# Substitutions in an antibody Fv against the molybdopterin synthase sulfur carrier subunit

Target sequence: MDTAVKENAQQSGITVRVRFIGDLPAITGQRTRTVNLPKGATVASLFESLTQTYGKDFSLRLFSRPGKLHHTIFIFVDGEDYNERDGLAAKLGESSEVELLMLPVICGG

Starting antibody: VH: EVQLVESGGGLVQPGGSLRLSCAASGYTNLDDETHWVRQAPGKGLEWVARVIPSSGSTSYNQKFKGRFTLSVDNSKNTAYLQMNSLRAEDTAVYYCARYILDWWGQGTLVTVSS VL: DIQMTQSPSSLSASVGDRVTITCRSSQSNYDGRRFYSNHWYQQKPGKAPKLLIYTVSFLQSGVPSRFSGSGSGTDFTLTISSLQPEDFATYFCSQDFLGSWTFGQGTKVEIK

In silico complex, binder last:
């Protein structure tokens, strides 16, 4: 445990640039955000960090239940749909770009 | 709320060099891209390059790679486009713009002529 | 490399007309794997371009609701539902992917 933590700190982190598209900037107050994460971080790790930054209401707006995104939410990692990679378990690269798109809820489903 | 002002345009001979500046004021987010887009007289828009000021990450239209270099000075909220080996076809108004090109400067004219 | 082809290259229309401009991309904006953002811009003579529509269909703040965008795959459309005198201008589409941008050649809208 302690050795693994030290090795993560020594391996330098990754920098993830997040673009908030659609209705998301109204929730976050910004259209882009740079997030620093440990090497080996996943999309799930990113959402944990974003939830710490923007609060539980951010998570509740994106997820219909734990581990399940609302149908209006789309995630692209380096331009590729995250479902092409392992979904929330997908690993992020050293300089990943992540696009979070929230479509308006017009008809309620 | 963001104001962009380009400068550094002018007349230059073929083979010459010129450095354009894009100074930003008002609310700025250093994670937002700064782009250069050019427009030759009577022609359409052509994307040149962009930089993300916070990281220094750049992307270039491959047509200009090797001749044009983009850089930033974040203490001045300014991006620079260094243009080398200029040709007549580089004559254009050069605009800077931010993010998804939602904010534009006024443009600066570069004329490459003998 | 992405190519964007606009159609038509110019058109003449009267105030009140419905105007449709199309843009075709050499790269689909979504194929189940990748997403490419598409945007529309207006430019008047001697002025910088102005963003109208971003990410296919989102209306930029301050842009009149007579402007709308739609499309999917390779085909994208800008529609002006009732043309106004201030809408005579040149319109450009664009696509962006991972920090690379491409514009269409432009469509000039002129008064009949």
């Amino acid at each position: 445990m302690d050795t693994a933590v030290k090795e993560n700190a020594q391996q330098s982190g990754i920098t993830v640039r997040v673009r908030f598209i659609g209705d998301l900037p109204a929730i976050t107050g910004q259209r882009t955000r740079t997030v620093n994460l440990p090497k080996g971080a996943t999309v799930a790790s990113l959402f944990e960090s974003l939830t710490q930054t923007y609060g539980k209401d951010f998570s509740l707006r994106l997820f219909s239940r734990p581990g399940k995104l609302h149908h209006t939410i789309f995630i692209f990692v380096d331009g590729e749909d995250y479902n092409e990679r392992d979904g929330l378990a997908a690993k992020l690269g050293e300089s990943s770009e992540v696009e979070l798109l929230m479509l308006p809820v017009i008809c309620g489903g | 709320e963001v104001q962009l002002v380009e400068s550094g345009g002018g007349l230059v001979q073929p083979g010459g060099s010129l450095r354009l500046s894009c100074a930003a004021s008002g609310y700025t987010n250093l994670d937002d891209e700064t782009h250069w887009v050019r427009q030759a007289p009577g022609k359409g828009l052509e994307w040149v390059a962009r930089v993300i000021p916070s990281s220094g990450s750049t992307s270039y239209n491959q047509k200009f790679k090797g001749r044009f270099t983009l850089s930033v000075d974040n203490s001045k909220n300014t991006a620079y486009l260094q243009m080398n080996s200029l040709r007549a076809e580089d004559t254009a108004v050069y605009y800077c713009a931010r993010y998804i090109l939602d904010w534009w400067g006024q443009g600066t004219l570069v004329t490459v002529s003998s | 490399d992405i190519q964007m082809t606009q159609s038509p290259s110019s058109l003449s229309a009267s105030v009140g007309d419905r105007v449709t401009i199309t843009c075709r991309s050499s790269q689909s904006n979504y194929d189940g794997r990748r997403f490419y953002s598409n945007h529309w811009y207006q430019q008047k003579p001697g002025k910088a371009p102005k963003l109208l529509i971003y990410t296919v269909s989102f209306l930029q703040s301050g842009v009149p609701s007579r402007f709308s965008g739609s499309g999917s795959g390779t085909d994208f459309t800008l529609t002006i539902s009732s043309l106004q005198p201030e809408d005579f201008a040149t319109y450009f589409c664009s696509q962006d992917f991972l920090g690379s941008w491409t514009f269409g050649q432009g469509t000039k809208v002129e008064i009949k």

The target is the molybdopterin synthase sulfur carrier subunit from Pseudomonadota. Its site offers basic residues (R17, R19, R31), hydrophobic surface (I21, F74, F76, L101, L103) and acids (D78, E80, D81, E84, E97, E99).

Antibody residues are marked heavy or light; unmarked residues are the target's. Numbering is sequential along each chain. Each step modifies the template, the best design so far. All structures and binding outcomes here are computed, not measured.

## Step 1: heavy N29->R + heavy D31->T + light R33->G + light F35->I

Heavy N29 hydrogen-bonds to T32, and heavy D31 to R17 and T34. Light R33 forms salt bridges with E80 and E84, while light F35 rests against F76.

This variant is predicted to bind worse. It adopts a different pose, with heavy R29 reaching F76 and E99 and the other new residues contributing little. The lost polar contacts may have anchored the original orientation.

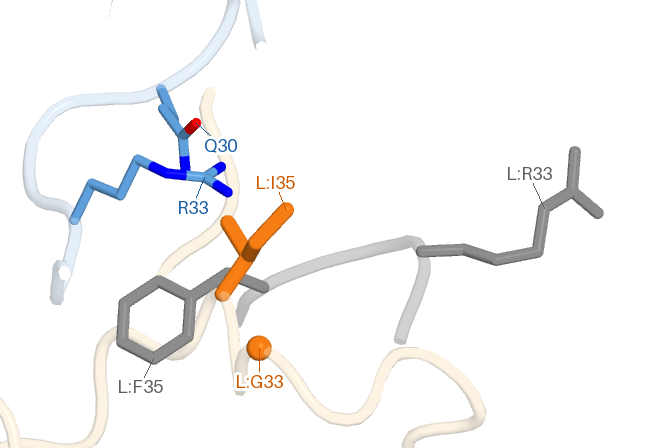
Light R33->G + light F35->I near Q30 and R33, with the template overlaid on the new pose (old side chains gray, new orange, target blue). Only one of the repeated predictions is pictured each time, with dashes for its possible hydrogen bonds; the description keeps to bonds found in a majority of the models.

## Step 2: heavy Y99->D + light F35->Y + light F97->Y + light L98->K

Heavy Y99 lies against R19, R31 and T32; the light residues together cover F76, D78 and G79.

Calculations indicate that these substitutions strongly disfavor complex formation. No reliable pose emerges, so contacts cannot identify the cause.

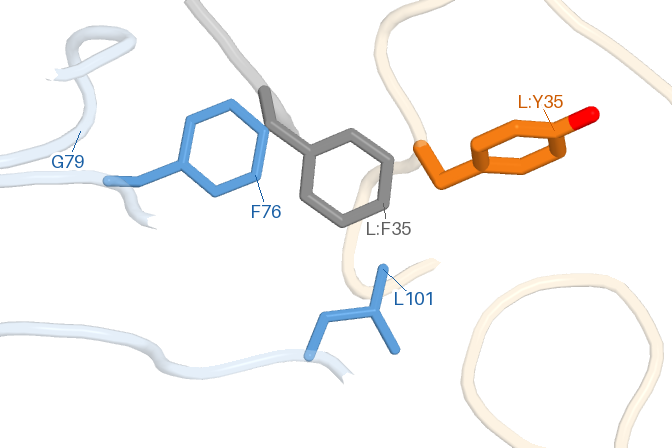
Light F35->Y, overlaid on the template's pose, near F76, G79 and L101.

## Step 3: heavy D31->G + heavy Y99->H + heavy D102->E + light G32->W

Heavy D31 bonds to R17 and T34, heavy Y99 and heavy D102 both engage R31, and light G32 grazes D81 and E84.

Predicted binding is much looser than the template's. The placement is uncertain, but disturbing both of these R31 partners may be costly.

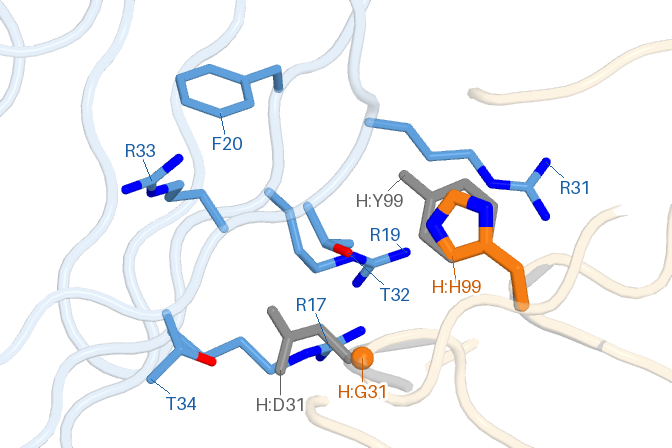
Heavy Y99->H + heavy D31->G, overlaid on the template's pose, near R17, R19, R31 and T34.

## Step 4: light F35->R + light D96->H

Light F35 contacts F76 and the G79 backbone; light D96 forms a salt bridge with R19.

The interface is expected to become weaker. Without a dependable pose, losing aromatic packing and a charge pair is only a plausible explanation.

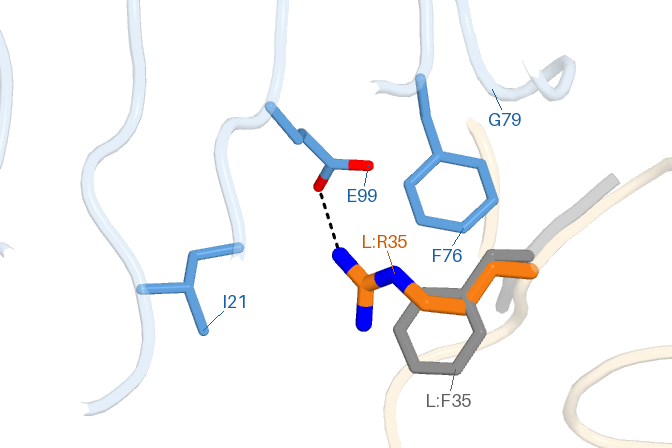
Light F35->R near I21, F76, G79 and E99.

## Step 5: heavy Y99->T + light D96->H

Both original residues meet R19: heavy Y99 by packing, which extends to R31 and T32, and light D96 by charge.

Modelled in complex, this variant appears to bind more strongly, and it becomes the template. Heavy T99 keeps the arginine packing and hydrogen-bonds to R31, while light H96 bonds to the target's E99. The pose shifts, rearranging the first heavy loop's hydrogen bonds. A smaller polar side chain may let the arginines settle better, although neither substitution is tested alone.

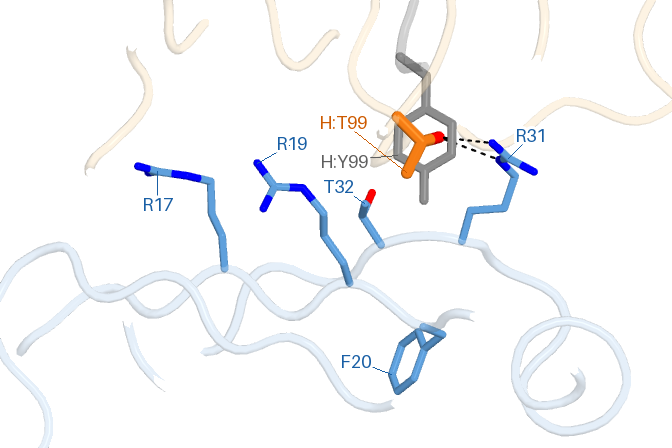
Heavy Y99->T near R19, R31 and T32.

## Step 6: heavy T99->L + light S37->I

Heavy T99 hydrogen-bonds to R31, whereas light S37 only brushes G79 and E99.

The variant is predicted to bind far worse, and its geometry is unresolved. Both substitutions replace hydroxyls with hydrocarbon near charged residues, a likely mismatch.

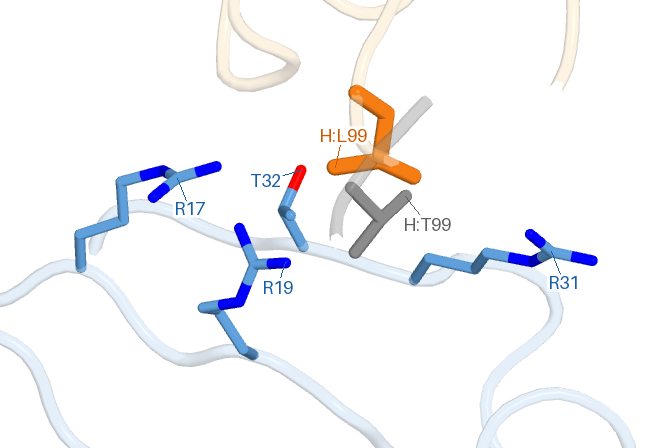
Heavy T99->L near R17, R19, R31 and T32.

## Step 7: heavy D31->V + heavy S57->A + light R34->A + light Y36->N

Heavy D31 now bonds to Q30 and T32. Light Y36 lies across F76, E80 and D81 and bonds to G79 and E84. The other two residues are peripheral.

Calculations show complex formation to be strongly disfavored. No trustworthy pose results, though losing the broad contacts of light Y36 could contribute.

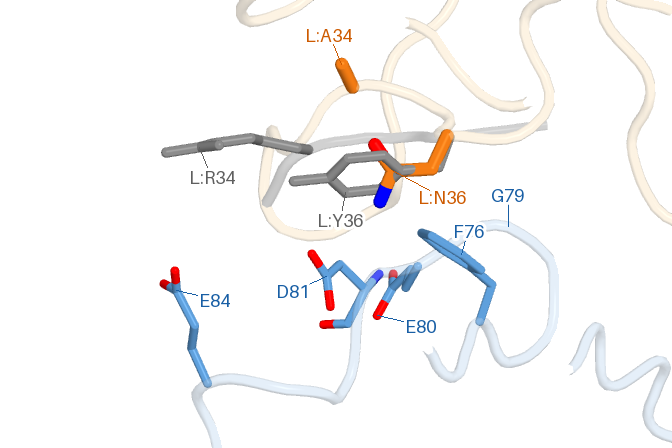
Light Y36->N + light R34->A near F76, E80, D81 and E84.

## Step 8: heavy T99->D + light F35->Y

Heavy T99 sits against R19 and R31, and light F35 against G79.

Binding is predicted to be much looser, with no settled pose. Aspartate looks complementary to arginine, but burying its charge may cost more than pairing returns. The tyrosine's effect cannot be separated.

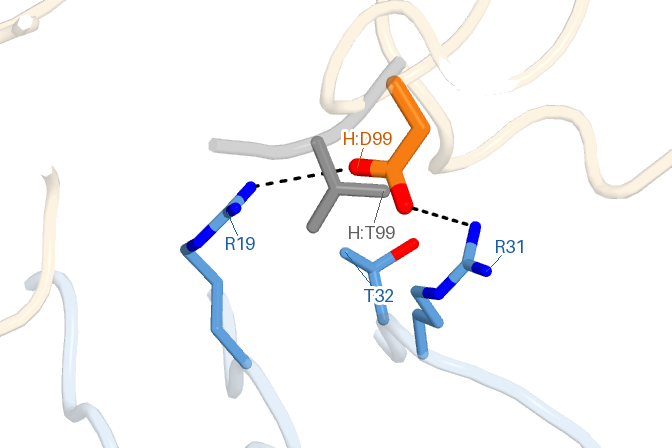
Heavy T99->D near R19, R31 and T32.

## Step 9: heavy T99->K + light R33->K + light F58->M + light L98->N

Heavy T99 engages R19 and R31, light R33 pairs with E80, and light F58 covers F74, L101 and L103. Light L98 scarcely reaches D78 and E97.

The interface is expected to weaken greatly. New contacts are uncertain; lysine beside two arginines suggests repulsion, and methionine may pack less well than a ring.

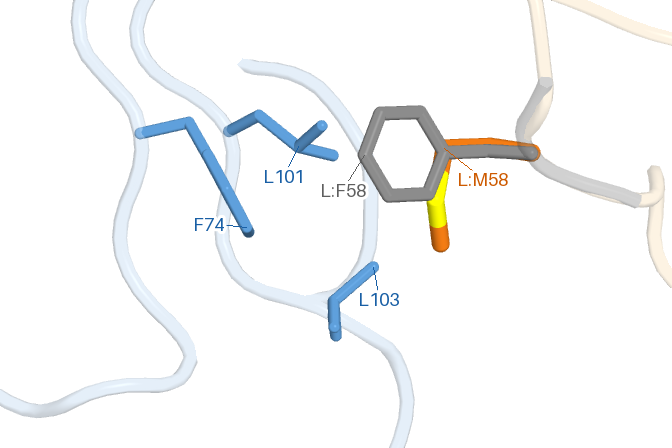
Light F58->M, overlaid on the template's pose, near F74, L101 and L103.

## Step 10: light Y30->S + light F35->R + light F97->Y + light L98->K

Light F35 rests on G79. Light Y30 only skims E80, as light F97 and light L98 do D78.

The modelled variant appears to be a stronger binder, and all four substitutions enter the template. Light K98 packs against D78 and forms a salt bridge, while the other three make little or no contact. Heavy Y27 also gains a bond to the R31 backbone. Added positive charge near the acidic loop probably helps, though no substitution is isolated.

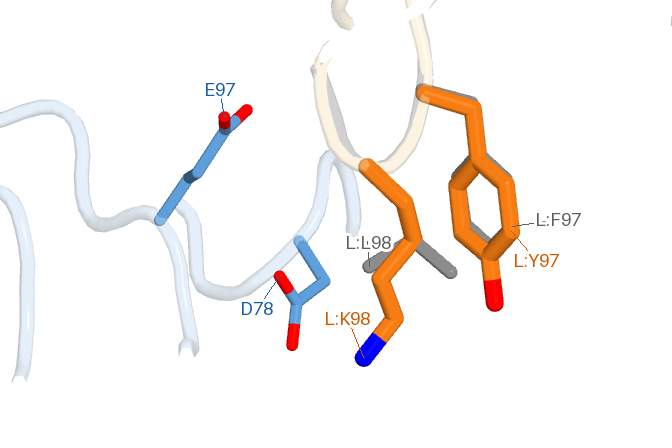
Light L98->K + light F97->Y near D78 and E97.

## Step 11: heavy T99->D + light K98->G

Heavy T99 hydrogen-bonds to R31, and light K98 pairs with D78.

This variant is predicted to bind far worse and cannot be placed reliably. Glycine cannot keep the salt bridge, and aspartate at heavy 99 again accompanies a large loss, so both may matter.

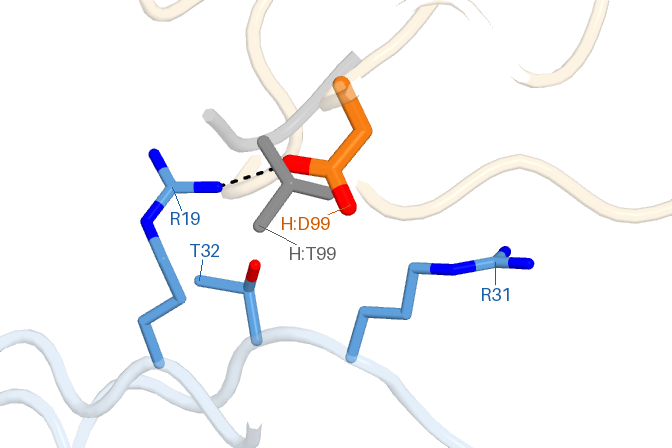
Heavy T99->D beside R19, R31 and T32.

## Step 12: heavy T99->L + light R33->K + light R34->H + light F58->I

Heavy T99 contacts R19 and R31; light R33 meets E80 and R85; light R34 grazes G79 and E80; light F58 covers F74, L101 and L103.

Calculations indicate that the combination strongly disfavors binding. The pose is undetermined, but losing the threonine hydroxyl and the aromatic ring offers a possible reason.

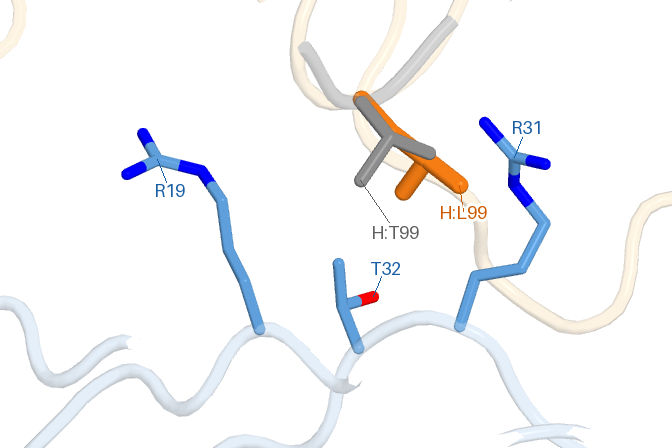
Heavy T99->L, overlaid on the template's pose, near R19, R31 and T32.

## Step 13: heavy N29->F + heavy D32->R + light S37->N + light F58->G

Heavy N29 touches Q30, and heavy D32 contacts R31 and T32. Light S37 is marginal, while light F58 covers hydrophobic surface.

Predicted binding is far looser, without a credible pose. Reversing a charge beside R31 and removing the ring are both plausible causes.

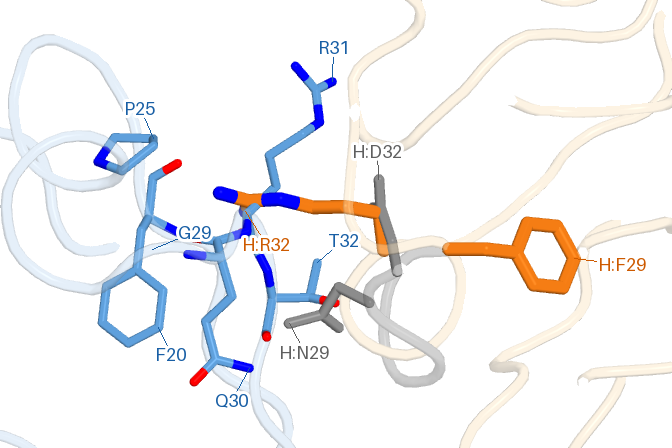
Heavy D32->R + heavy N29->F, overlaid on the template's pose, near Q30, R31 and T32.

## Step 14: heavy I52->V + light T55->I

Heavy I52 leans on R17, and light T55 on F76 and L101.

The interface is expected to become stronger, and both substitutions are carried forward. Heavy V52 retains R17, while light I55 meets F76 and E99. Heavy N29 and heavy D31 gain hydrogen bonds to T32 and T34, respectively, although light-chain bonds to E97 and E99 disappear. Isoleucine may suit F76 better, or the benefit may come from these wider adjustments.

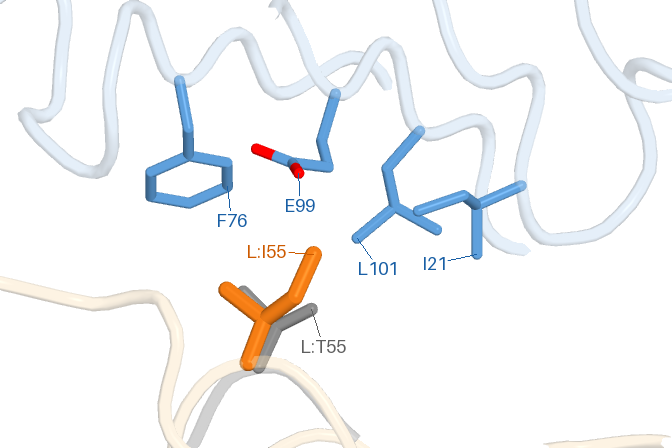
Light T55->I near I21, F76, E99 and L101.

## Step 15: heavy W103->V + light R34->N + light S37->K + light I55->F

Heavy W103 lies against R31, and light I55 against F76 and E99. The other two make only glancing contacts.

In the model, this variant appears to bind much more weakly and has no clear placement. Lost packing at R31 or crowding near F76 could be responsible.

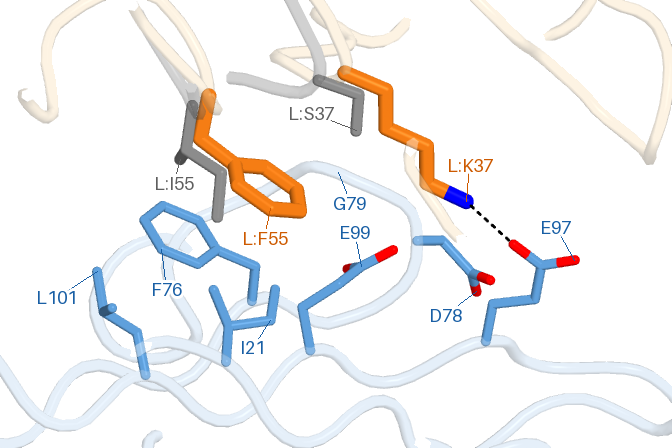
Light I55->F + light S37->K near F76, G79, E99 and L101.

## Step 16: heavy E33->Q + heavy W103->Q

Heavy E33 forms salt bridges with R17 and R19; heavy W103 supports R31.

The variant is predicted to bind far worse. Its contacts are unresolved, but glutamine supplies neither the charge nor the flat surface that these arginines seem to prefer.

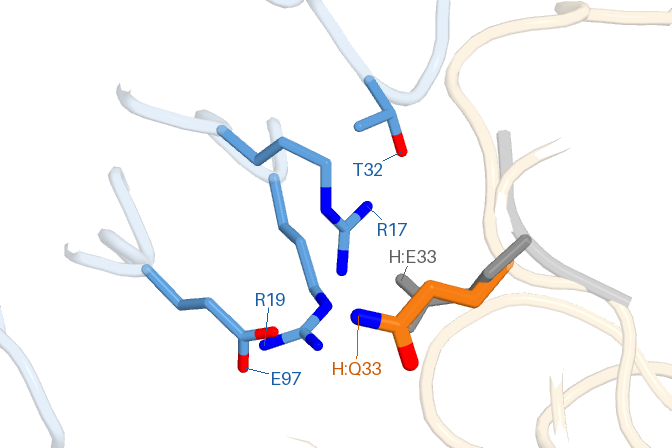
Heavy E33->Q, overlaid on the template's pose, near R17 and R19.

## Step 17: heavy T99->S + light R35->L + light Y54->M + light F58->V

Heavy T99 contacts R19 and R31, and light R35 now pairs with E80. Light Y54 covers I21 and L101; light F58 covers F74, L101 and L103.

Calculations indicate that this set strongly disfavors complex formation. Heavy S99 hydrogen-bonds to both arginines, but light L35 trades the salt bridge for contact with G79. Light M54 retains only I21, and light V58 only L101. Reduced hydrophobic coverage and lost charge pairing probably outweigh the new bonds.

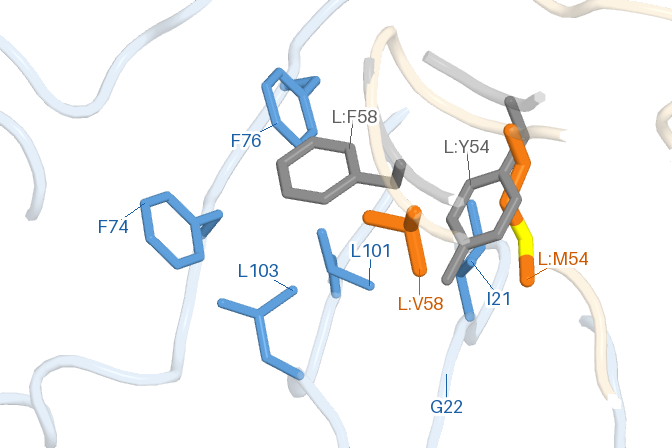
Light F58->V + light Y54->M near I21, F74, L101 and L103.

## The resulting design

The best design comes from step 14 and is predicted to bind far better than the start. It carries heavy I52->V + heavy Y99->T and, on the light chain, Y30->S + F35->R + T55->I + D96->H + F97->Y + L98->K.

Final sequence: VH: EVQLVESGGGLVQPGGSLRLSCAASGYTNLDDETHWVRQAPGKGLEWVARVVPSSGSTSYNQKFKGRFTLSVDNSKNTAYLQMNSLRAEDTAVYYCARTILDWWGQGTLVTVSS VL: DIQMTQSPSSLSASVGDRVTITCRSSQSNSDGRRRYSNHWYQQKPGKAPKLLIYIVSFLQSGVPSRFSGSGSGTDFTLTISSLQPEDFATYFCSQHYKGSWTFGQGTKVEIK

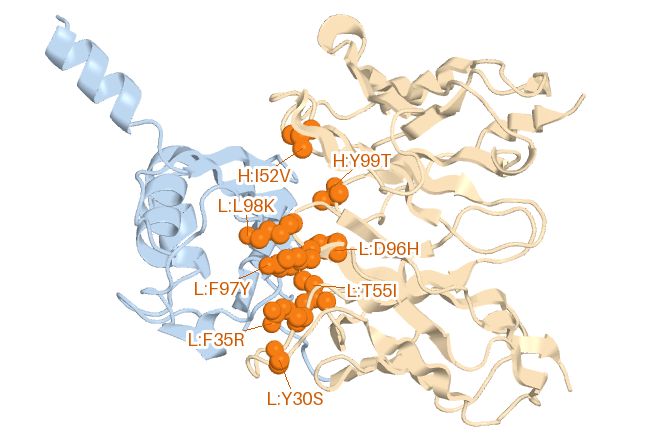
The final complex, with the target pale blue, the antibody pale orange and substituted side chains as orange spheres.

## What this target wants

Because substitutions come in groups, individual preferences are inferences. Around R17, R19 and R31, the predictions favor acids at heavy 32, 33 and 102, tryptophan at heavy 103, and small, polar threonine at heavy 99. Heavy N29 and heavy D31 add hydrogen bonds to T32 and T34.

Over the hydrophobic surface, they favor aromatics at light 36, 54 and 58, with isoleucine at light 55. Facing D78 and E80, they favor basic side chains at light 33, 35 and 98.

The predictions argue against charged residues or leucine at heavy 99, against neutralizing or reversing the acids that face the arginines, and against shrinking the aromatics that cover the hydrophobic surface.